The surface this nanobody covers on its target, DNA topoisomerase (ATP-hydrolyzing), is mostly helical. It includes a helix rich in acidic residues, a neighboring nonpolar patch and the C-terminal loop of the chain shown. All structures and outcomes here are computed, and none is measured in an experiment.

Target sequence: MAARARVAAKKAREVTRRKSALDVASLPGKLADCSSKSPEECEIFLVEGDSAGGSTKSGRDSRTQAILPLRGKILNVEKARLDRILNNNEIRQMITAFGTGIGGDFDLAKARYHKIVIMTDADVDGAHIRTLLLTFFYRFMRPLIEAGYVYIAQPPLYKLTQGKQKYYVYNDRELDKLKSELNPTPKWSIARYKGLGEMNADQLWETTMNPEHRALLQVKLEDAIEADQTFEMLMGDVVENRRQFIEDNAVMQT

Starting nanobody: EVQLVESGGGLVQPGGSLRLSCAASGFTFSDYSMSWVRQAPGKGLEWVATIFRIAGTVHYVDSVKGRFTISRDNAKKSLYLQMNSLRAEDTAVYYCAKHARGRQGFDSRGQGTLVTVSS

Modelled complex:
């Protein structure tokens, strides 16, 4: 693992270095970059799905918010060995967009964005993308997490409508609380969002991207350690190795 | 003192359903990711599902995907496992496990609740 990670880091480092003379020309074509030259105010949203990518591009503040759509191909690394993760085109595009390099060559001062926001659906594929990305950041870009630059977006799960009032609700507990606080008349109705693609540009802006109203979850190092652990449990090739990993990391409560 | 108390196990026919609960105390529940692990008779421990503290992200072992649902209620300090379409191979003692903080692994688990799936 360590030797394979160093080789992969060298290859990604070579990709990053090529941008120095042609920085803007070497950026991924699908990156909708922000116009600000000040990285400390710049944010990049890593958005699952083409539909949500389009809506975020349309709804964003283009001065400070960059959009990098993630295609389904990023999930192909879930089943592959981590030493081949840098062959994935989506991963390579992220490394280039961040500008930091990876591994031993990582340089936080070269970060093009001081907020990196993971924005995925709340389904099984979204969960895998989040865990894969946190594992990748932990193993190859650990200072990014330690500096507090990594976030997870919180899109709403529900929209509750009562008369002319509308409420965006982010979890079941908030929904139950809101139901208990509302007058039963007029009757309220609930729409559940199945994924990011069901929100238009204005809704994504107001609920998920607008700094005045959004609630980003800052990723801590302990979150990334847990993602790495879960990735190992998901990717175990031999059943006995998965069993041994669990037993080595479990403690009996008496 | 950390305590995790599982409940909801029992005897059920194949195709049936059970809902397991885990009552947690002695720590700030919302600060920790939680898992279910199980141990079939004569076998080692098998990870079943995880729910992260961050974003409520969930993961499942392949053998239970689509049939089991992990959830949590931070206000009630409770972890749940809804098990549907149960099969004989789901027979096991199910444990609620608390993730360690700042390192890999689980630092606590309960005494378990037995689930038996039999005709």
């Amino acid at each position: 693992m360590a030797a394979r990670a160093r080789v992969a880091a060298k290859k990604a480092r070579e990709v990053t270095r090529r941008k120095s003379a042609l920085d803007v020309a070497s950026l991924p074509g699908k990156l909708a970059d922000c116009s600000s030259k000040s990285p400390e105010e710049c944010e990049i949203f890593l958005v699952e799905g083409d539909s949500a990518g389009g809506s975020t591009k349309s709804g964003r503040d283009s001065r400070t918010q960059a959009i990098l759509p993630l295609r389904g191909k990023i999930l192909n690394v879930e089943k592959a060995r981590l030493d081949r993760i840098l062959n994935n085109n989506e991963i390579r595009q992220m490394i280039t967009a961040f500008g930091t390099g990876i591994g031993g060559d990582f340089d936080l001062a070269k970060a093009r964005y001081h907020k990196i926001v993971i924005m995925t659906d709340a389904d099984v594929d979204g969960a895998h993308i989040r865990t894969l990305l946190l594992t990748f950041f932990y193993r190859f870009m650990r200072p990014l997490i330690e500096a507090g630059y990594v976030y997870i977006a919180q899109p709403p799960l529900y929209k509750l409508t009562q008369g002319k009032q509308k409420y965006y609700v982010y979890n079941d507990r908030e929904l139950d609380k809101l139901k208990s606080e509302l007058n039963p008349t007029p009757k309220w109705s609930i729409a559940r969002y199945k994924g990011l693609g069901e929100m238009n540009a204005d809704q994504l802006w107001e609920t998920t991207m607008n700094p005045e109203h959004r609630a980003l979850l800052q990723v801590k190092l302990e979150d990334a350690i847990e993602a790495d652990q879960t990735f190992e449990m998901l990717m175990g090739d031999v059943v006995e190795n998965r069993r041994q990993f669990i037993e080595d990391n479990a403690v009996m409560q008496t | 003192e950390v305590q995790l108390v599982e409940s909801g196990g029992g005897l059920v026919q194949p195709g049936g359903s059970l809902r397991l609960s885990c009552a947690a105390s002695g720590f700030t529940f919302s600060d920790y990711s939680m898992s279910w692990v199980r141990q079939a008779p004569g076998k080692g421990l098998e990870w079943v599902a995880t729910i992260f503290r961050i974003a409520g992200t969930v993961h499942y072992v392949d053998s239970v995907k689509g049939r089991f649902t992990i959830s949590r209620d931070n206000a009630k300090k409770s972890l749940y496992l809804q098990m549907n379409s149960l099969r004989a191979e789901d027979t096991a003692v199910y444990y609620c496990a608390k993730h360690a903080r700042g390192r890999q692994g689980f630092d606590s688990r309960g005494q378990g609740t037995l689930v038996t799936v039999s005709s």

Numbering is sequential along each chain, with no antibody scheme. Mutations are always in the binder, and the partners they touch belong to the target. Each round is compared with the baseline, the best design so far.

## Round 1: positions 55 and 99

Binder Ala55 in CDR2 rests on target Ile152, while His99 in CDR3 grazes Glu226 and Gln229. What does Ala55→Lys + His99→Phe do?

Prediction: The variant ranks far lower and cannot be placed reliably on the target. Lysine may be too long and charged to sit beside Ile152, though either mutation could be responsible.

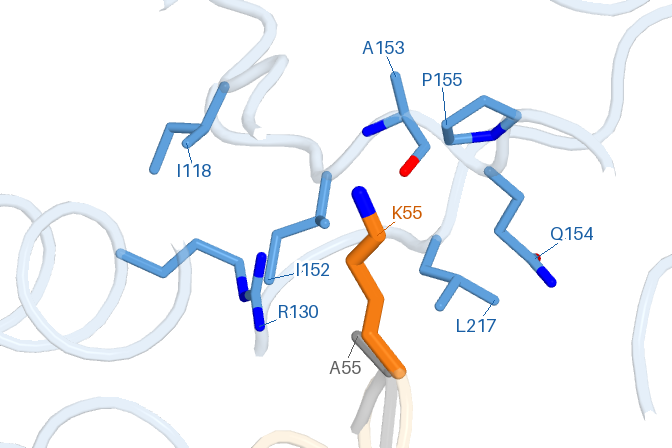
Ala55→Lys is overlaid on the baseline pose near target Ile152 and Leu217, with the old side chain gray, the new one orange and target residues blue. Throughout, dashed lines are the polar contacts of just the one model drawn; the text follows the consensus of the predictions, so the two can differ.

## Round 2: positions 55 and 57

Near Ala55 and its partner Ile152, binder Thr57 contacts target Ala127 and hydrogen-bonds to Arg130. How does Ala55→Glu + Thr57→Tyr fare?

Prediction: Affinity is expected to be greatly reduced. Tyr57 keeps the Arg130 bond and reaches Ile152, but Glu55 only brushes Asn171, and binder Ile54 loses Ile152 and Val219. The larger side chains probably displace CDR2 from its nonpolar patch.

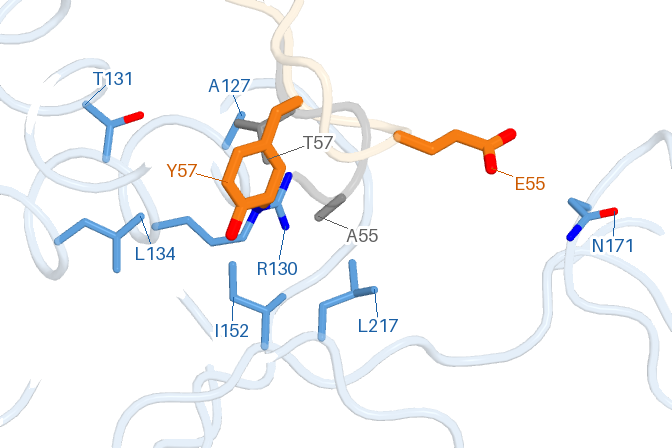
Ala55→Glu + Thr57→Tyr is shown with target Arg130, Ile152 and Asn171.

## Round 3: positions 52 and 101

Binder Phe52 lies against target Ala227 and Thr230, and Arg101 skims Glu222. What follows from Phe52→Gly + Arg101→Lys?

Prediction: Binding is predicted to be much weaker, with no dependable pose. Lysine preserves the charge at 101, so losing the aromatic ring against the helix is the likelier cause.

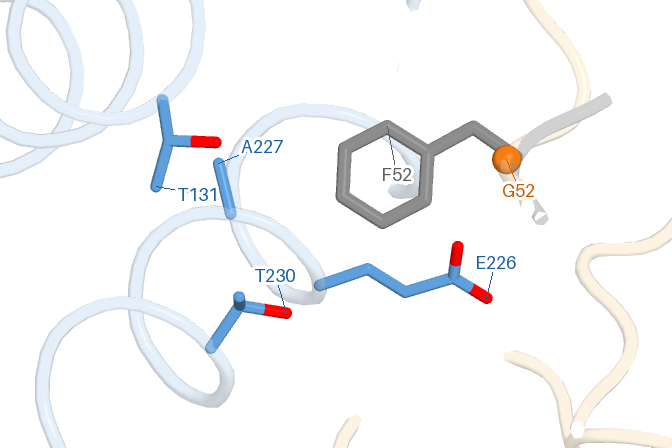
Phe52→Gly appears beside target Ala227 and Thr230.

## Round 4: positions 59 and 104

Binder His59 nestles among target Ala127, His128, Thr230 and Leu234 and hydrogen-bonds to Thr131. Gln104 touches Ile225 and Gln229 and hydrogen-bonds to Asp228. Where does His59→Asp + Gln104→Arg rank?

Prediction: It ranks lower. Asp59 retains only His128, now with a hydrogen bond. Arg104 forms a salt bridge with Asp228 but approaches the like charge of target Arg139. A short, charged aspartate probably fills the histidine's partly nonpolar site poorly.

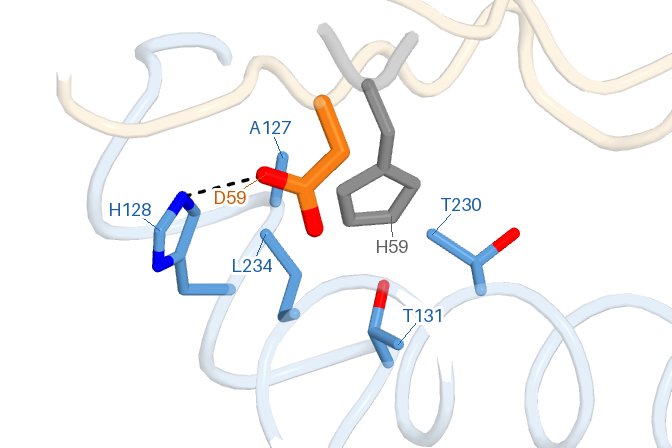
His59→Asp is drawn with target His128, Thr131 and Leu234.

## Round 5: positions 99 and 104

Binder His99 scarcely reaches target Glu226 and Gln229, while Gln104 meets Ile225, Asp228 and Gln229. What about His99→Leu + Gln104→Arg?

Prediction: The pair is expected to enhance affinity, and both mutations enter the baseline. Leu99 and binder Phe52 settle against Glu226, while Arg104 keeps Gln229 and forms salt bridges with Asp228 and Glu232. Closer packing and charge pairing along the acidic helix may both contribute.

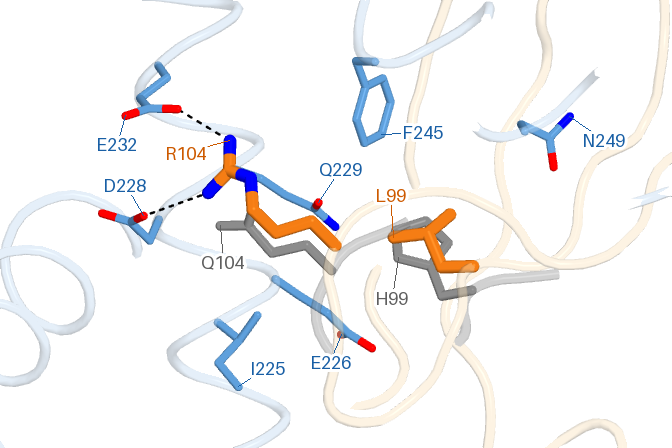
His99→Leu + Gln104→Arg is shown with target Glu226, Asp228 and Glu232.

## Round 6: positions 52 and 59

Binder Phe52 now covers target Glu226, Ala227 and Thr230, and His59 occupies its site around Thr131. What is the effect of Phe52→Tyr + His59→Asp?

Prediction: It is computed to be strongly unfavorable, and no reliable complex emerges. Asp59 again accompanies a loss, though the added hydroxyl at 52 may also be hard to accommodate.

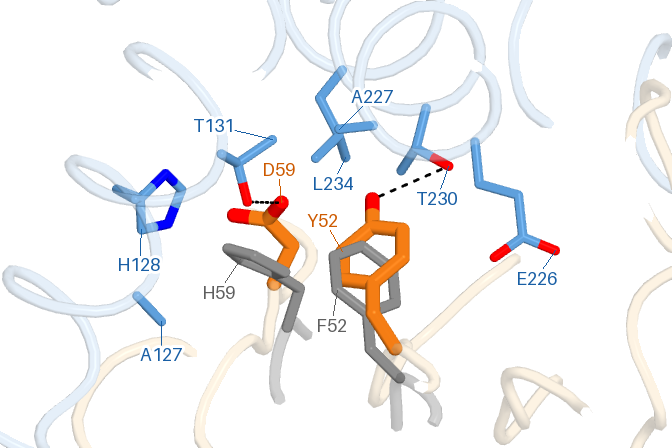
Phe52→Tyr + His59→Asp appears among target Thr131, Ala227 and Thr230.

## Round 7: positions 103 and 108

Binder Arg103 and Ser108 make only glancing contact with target Ile225 and Gln253, respectively. How does Arg103→Trp + Ser108→Asn compare?

Prediction: It ranks far below the baseline, with its placement uncertain. The sparse original contacts do not explain so large a drop.

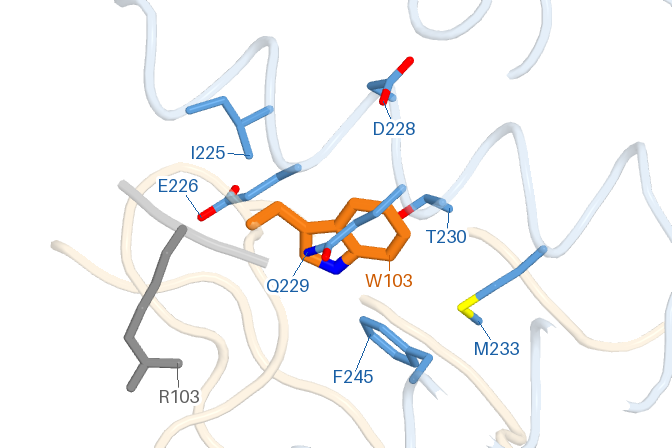
Arg103→Trp is overlaid on the baseline pose near target Ile225 and Gln229.

## Round 8: positions 99 and 103

Binder Leu99 leans on target Glu226, and Arg103 brushes Ile225. What happens with Leu99→Gln + Arg103→Lys?

Prediction: The variant is predicted to bind more weakly. Both new side chains touch the target only lightly. Binder Arg101 gains salt bridges to Asp223 and Glu226, but Arg104 loses Gln229 and Glu232 and nears target Arg139. The new bridges apparently do not repay what CDR3 gives up.

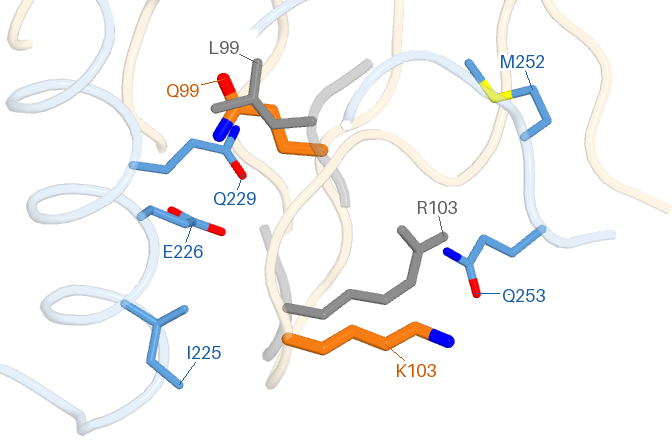
Leu99→Gln + Arg103→Lys is drawn with target Ile225, Glu226 and Gln229.

## Round 9: positions 102 and 104

Binder Gly102 grazes target Glu222 and Ile225, while Arg104 touches Gln229 and pairs with Asp228 and Glu232. What does Gly102→Leu + Arg104→Lys bring?

Prediction: A large reduction in affinity is expected. Lys104 keeps both salt bridges and adds Phe245, but lies near target Arg139. Leu102 meets Glu222 as binder Arg101 loses it. These contacts hardly explain the size of the loss; perhaps the loop needs glycine's backbone freedom.

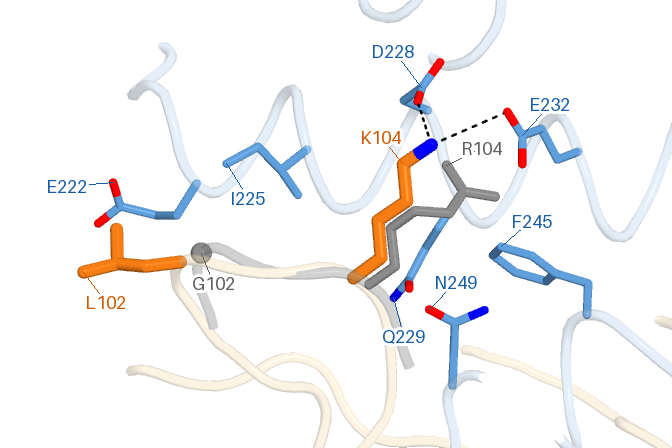
Gly102→Leu + Arg104→Lys appears with target Glu222, Asp228 and Glu232.

## Round 10: positions 103 and 106

Binder Arg103 just reaches target Ile225, and the Phe106 side chain skims Asn249. How does Arg103→Phe + Phe106→Thr fare?

Prediction: It ranks much lower and yields no trustworthy pose. As in round 7, an aromatic residue at 103 accompanies a steep fall. An altered CDR3 shape is possible, but the contacts offer no explanation.

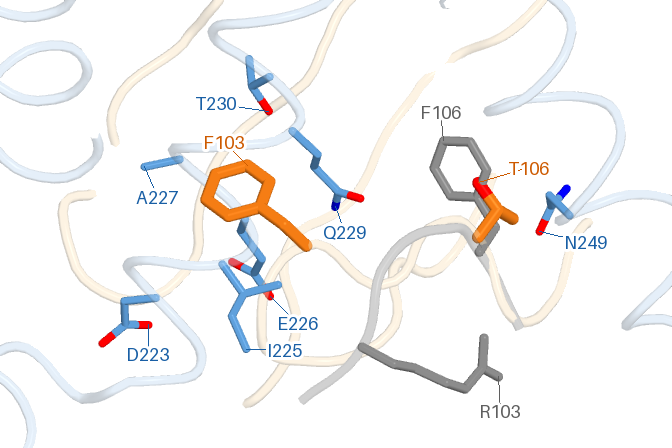
Arg103→Phe + Phe106→Thr is overlaid on the baseline pose near target Ile225 and Asn249.

## Round 11: positions 53 and 104

Binder Arg53 forms a salt bridge with target Asp223, as Arg104 does with Asp228 and Glu232. What comes of Arg53→Lys + Arg104→Glu?

Prediction: The pair is computed to be highly unfavorable, leaving the binding mode unresolved. Glu104 probably repels the acidic helix, and lysine may not reproduce arginine's geometry at Asp223.

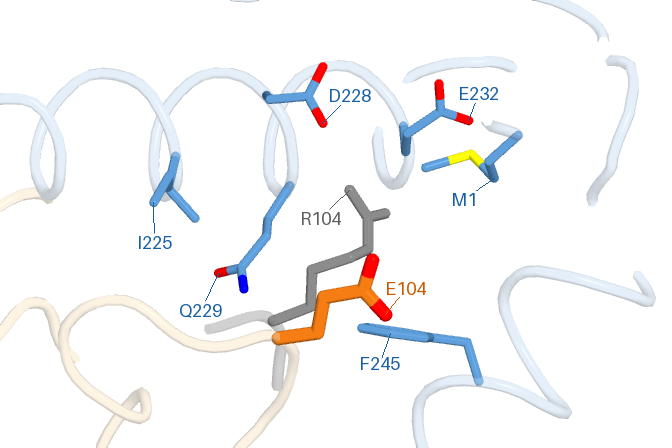
Arg104→Glu is shown beside target Asp228 and Glu232.

## Round 12: positions 58 and 104

Binder Val58 lightly touches target Ala127, and Arg104 engages Asp228, Gln229 and Glu232. Where does Val58→Thr + Arg104→His rank?

Prediction: It ranks higher, and both mutations are carried forward. Thr58 still only brushes Ala127. His104 gives up the salt bridges, hydrogen-bonds to Asp228 and rests against Gln229 and Phe245. A compact polar ring may suit this site better than a full positive charge, although a contribution from Thr58 cannot be excluded.

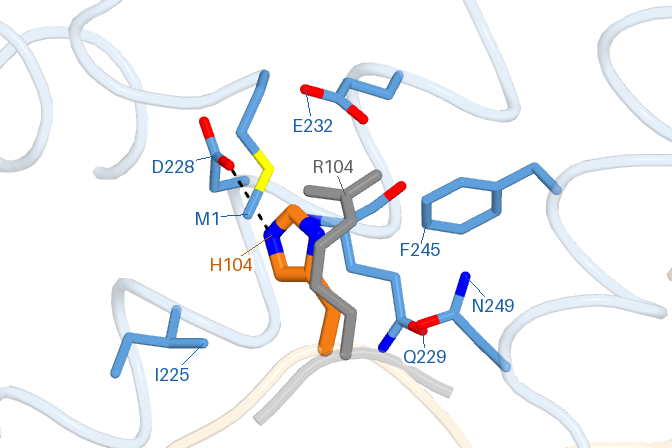
Arg104→His is drawn with target Asp228, Gln229 and Phe245.

## Round 13: positions 57 and 106

Binder Thr57 touches target Ala127 and hydrogen-bonds to Arg130, while Phe106 bonds backbone to backbone with Asn249 and Val251. What does Thr57→Ile + Phe106→Leu do?

Prediction: Much weaker binding is predicted. Ile57 lies against Arg130 without the hydrogen bond, and Leu106 keeps only faint contact with Asn249. Binder Ile54, Ala55 and Leu99 also lose packing. The missing hydrogen bonds may help hold both loops in place.

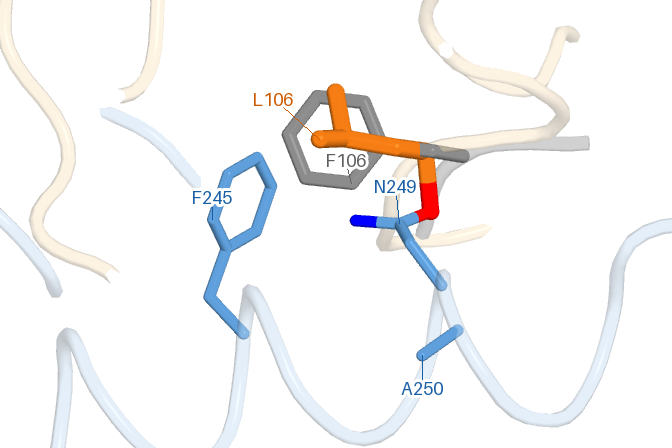
Phe106→Leu appears near target Phe245, Asn249 and Ala250.

## Round 14: positions 53 and 59

Binder Arg53 pairs with target Asp223, and His59 hydrogen-bonds to Thr131 amid helical residues. How does Arg53→His + His59→Leu compare?

Prediction: It is expected to reduce affinity sharply, and no convincing complex forms. A shorter, mostly neutral histidine probably cannot sustain the salt bridge, and leucine's side chain cannot hydrogen-bond.

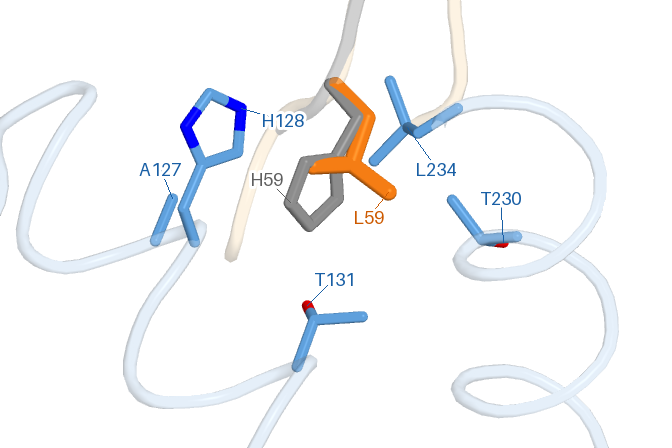
His59→Leu is overlaid on the baseline pose among target His128, Thr131 and Leu234.

## Round 15: positions 53 and 55

With binder Arg53 bridging to target Asp223 and Ala55 resting on Ile152, what follows from Arg53→Tyr + Ala55→Ile?

Prediction: The variant ranks far lower, without a reliable placement. Loss of the charge pair, crowding beside Ile152, or both could account for it.

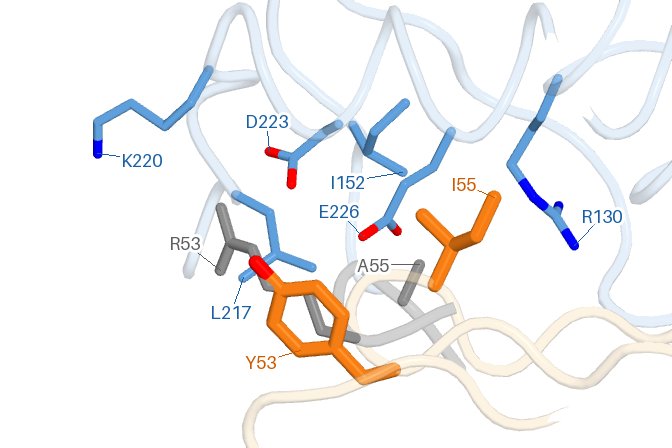
Arg53→Tyr + Ala55→Ile is shown with target Ile152 and Asp223.

## The design and its interface

The best design overall comes from round 12. It carries Val58→Thr + His99→Leu + Gln104→His relative to the start and is predicted to bind more tightly, with a confidently modelled interface.

Final nanobody: EVQLVESGGGLVQPGGSLRLSCAASGFTFSDYSMSWVRQAPGKGLEWVATIFRIAGTTHYVDSVKGRFTISRDNAKKSLYLQMNSLRAEDTAVYYCAKLARGRHGFDSRGQGTLVTVSS

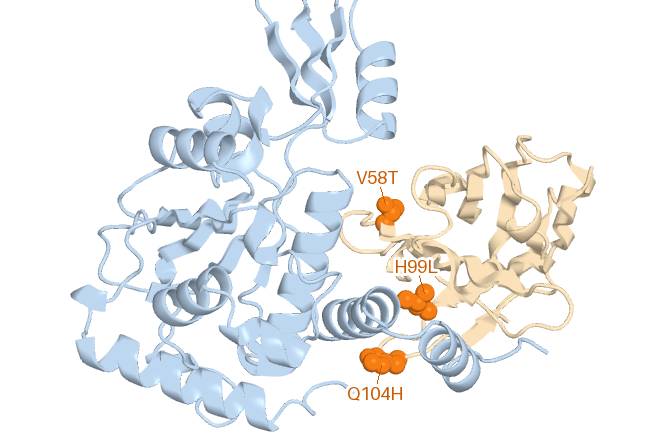
The whole complex shows the target in pale blue and the binder in pale orange, with side chains that differ from the start as orange spheres.

Because the mutations come in pairs, preferences at single positions are inferences. In CDR2, the predictions favor aromatic Phe52 against target Ala227 and Thr230, positive Arg53 at Asp223, and nonpolar Ile54 with small Ala55 at Ile152. They also favor side chains that both pack and hydrogen-bond: Thr57 by Ala127 and Arg130, and His59 at Thr131.

In CDR3, they favor leucine at 99 against target Glu226 and a hydrogen-bond donor at 104 facing Asp228, with histidine in the top design. Backbone bonds from binder Gly105 to Gln229 and from Phe106 to Asn249 and Val251 are retained. Elsewhere, binder Ser33 hydrogen-bonds to Glu226, and framework Leu45, Trp47 and Arg109 cover nonpolar target residues, though no round tests them.

The predictions argue against bulk or charge at 55, acids at 59 or 104, and removing the ring at 52 or the arginine at 53. They also urge caution with large side chains at 102 and 103, however lightly those positions touch the target.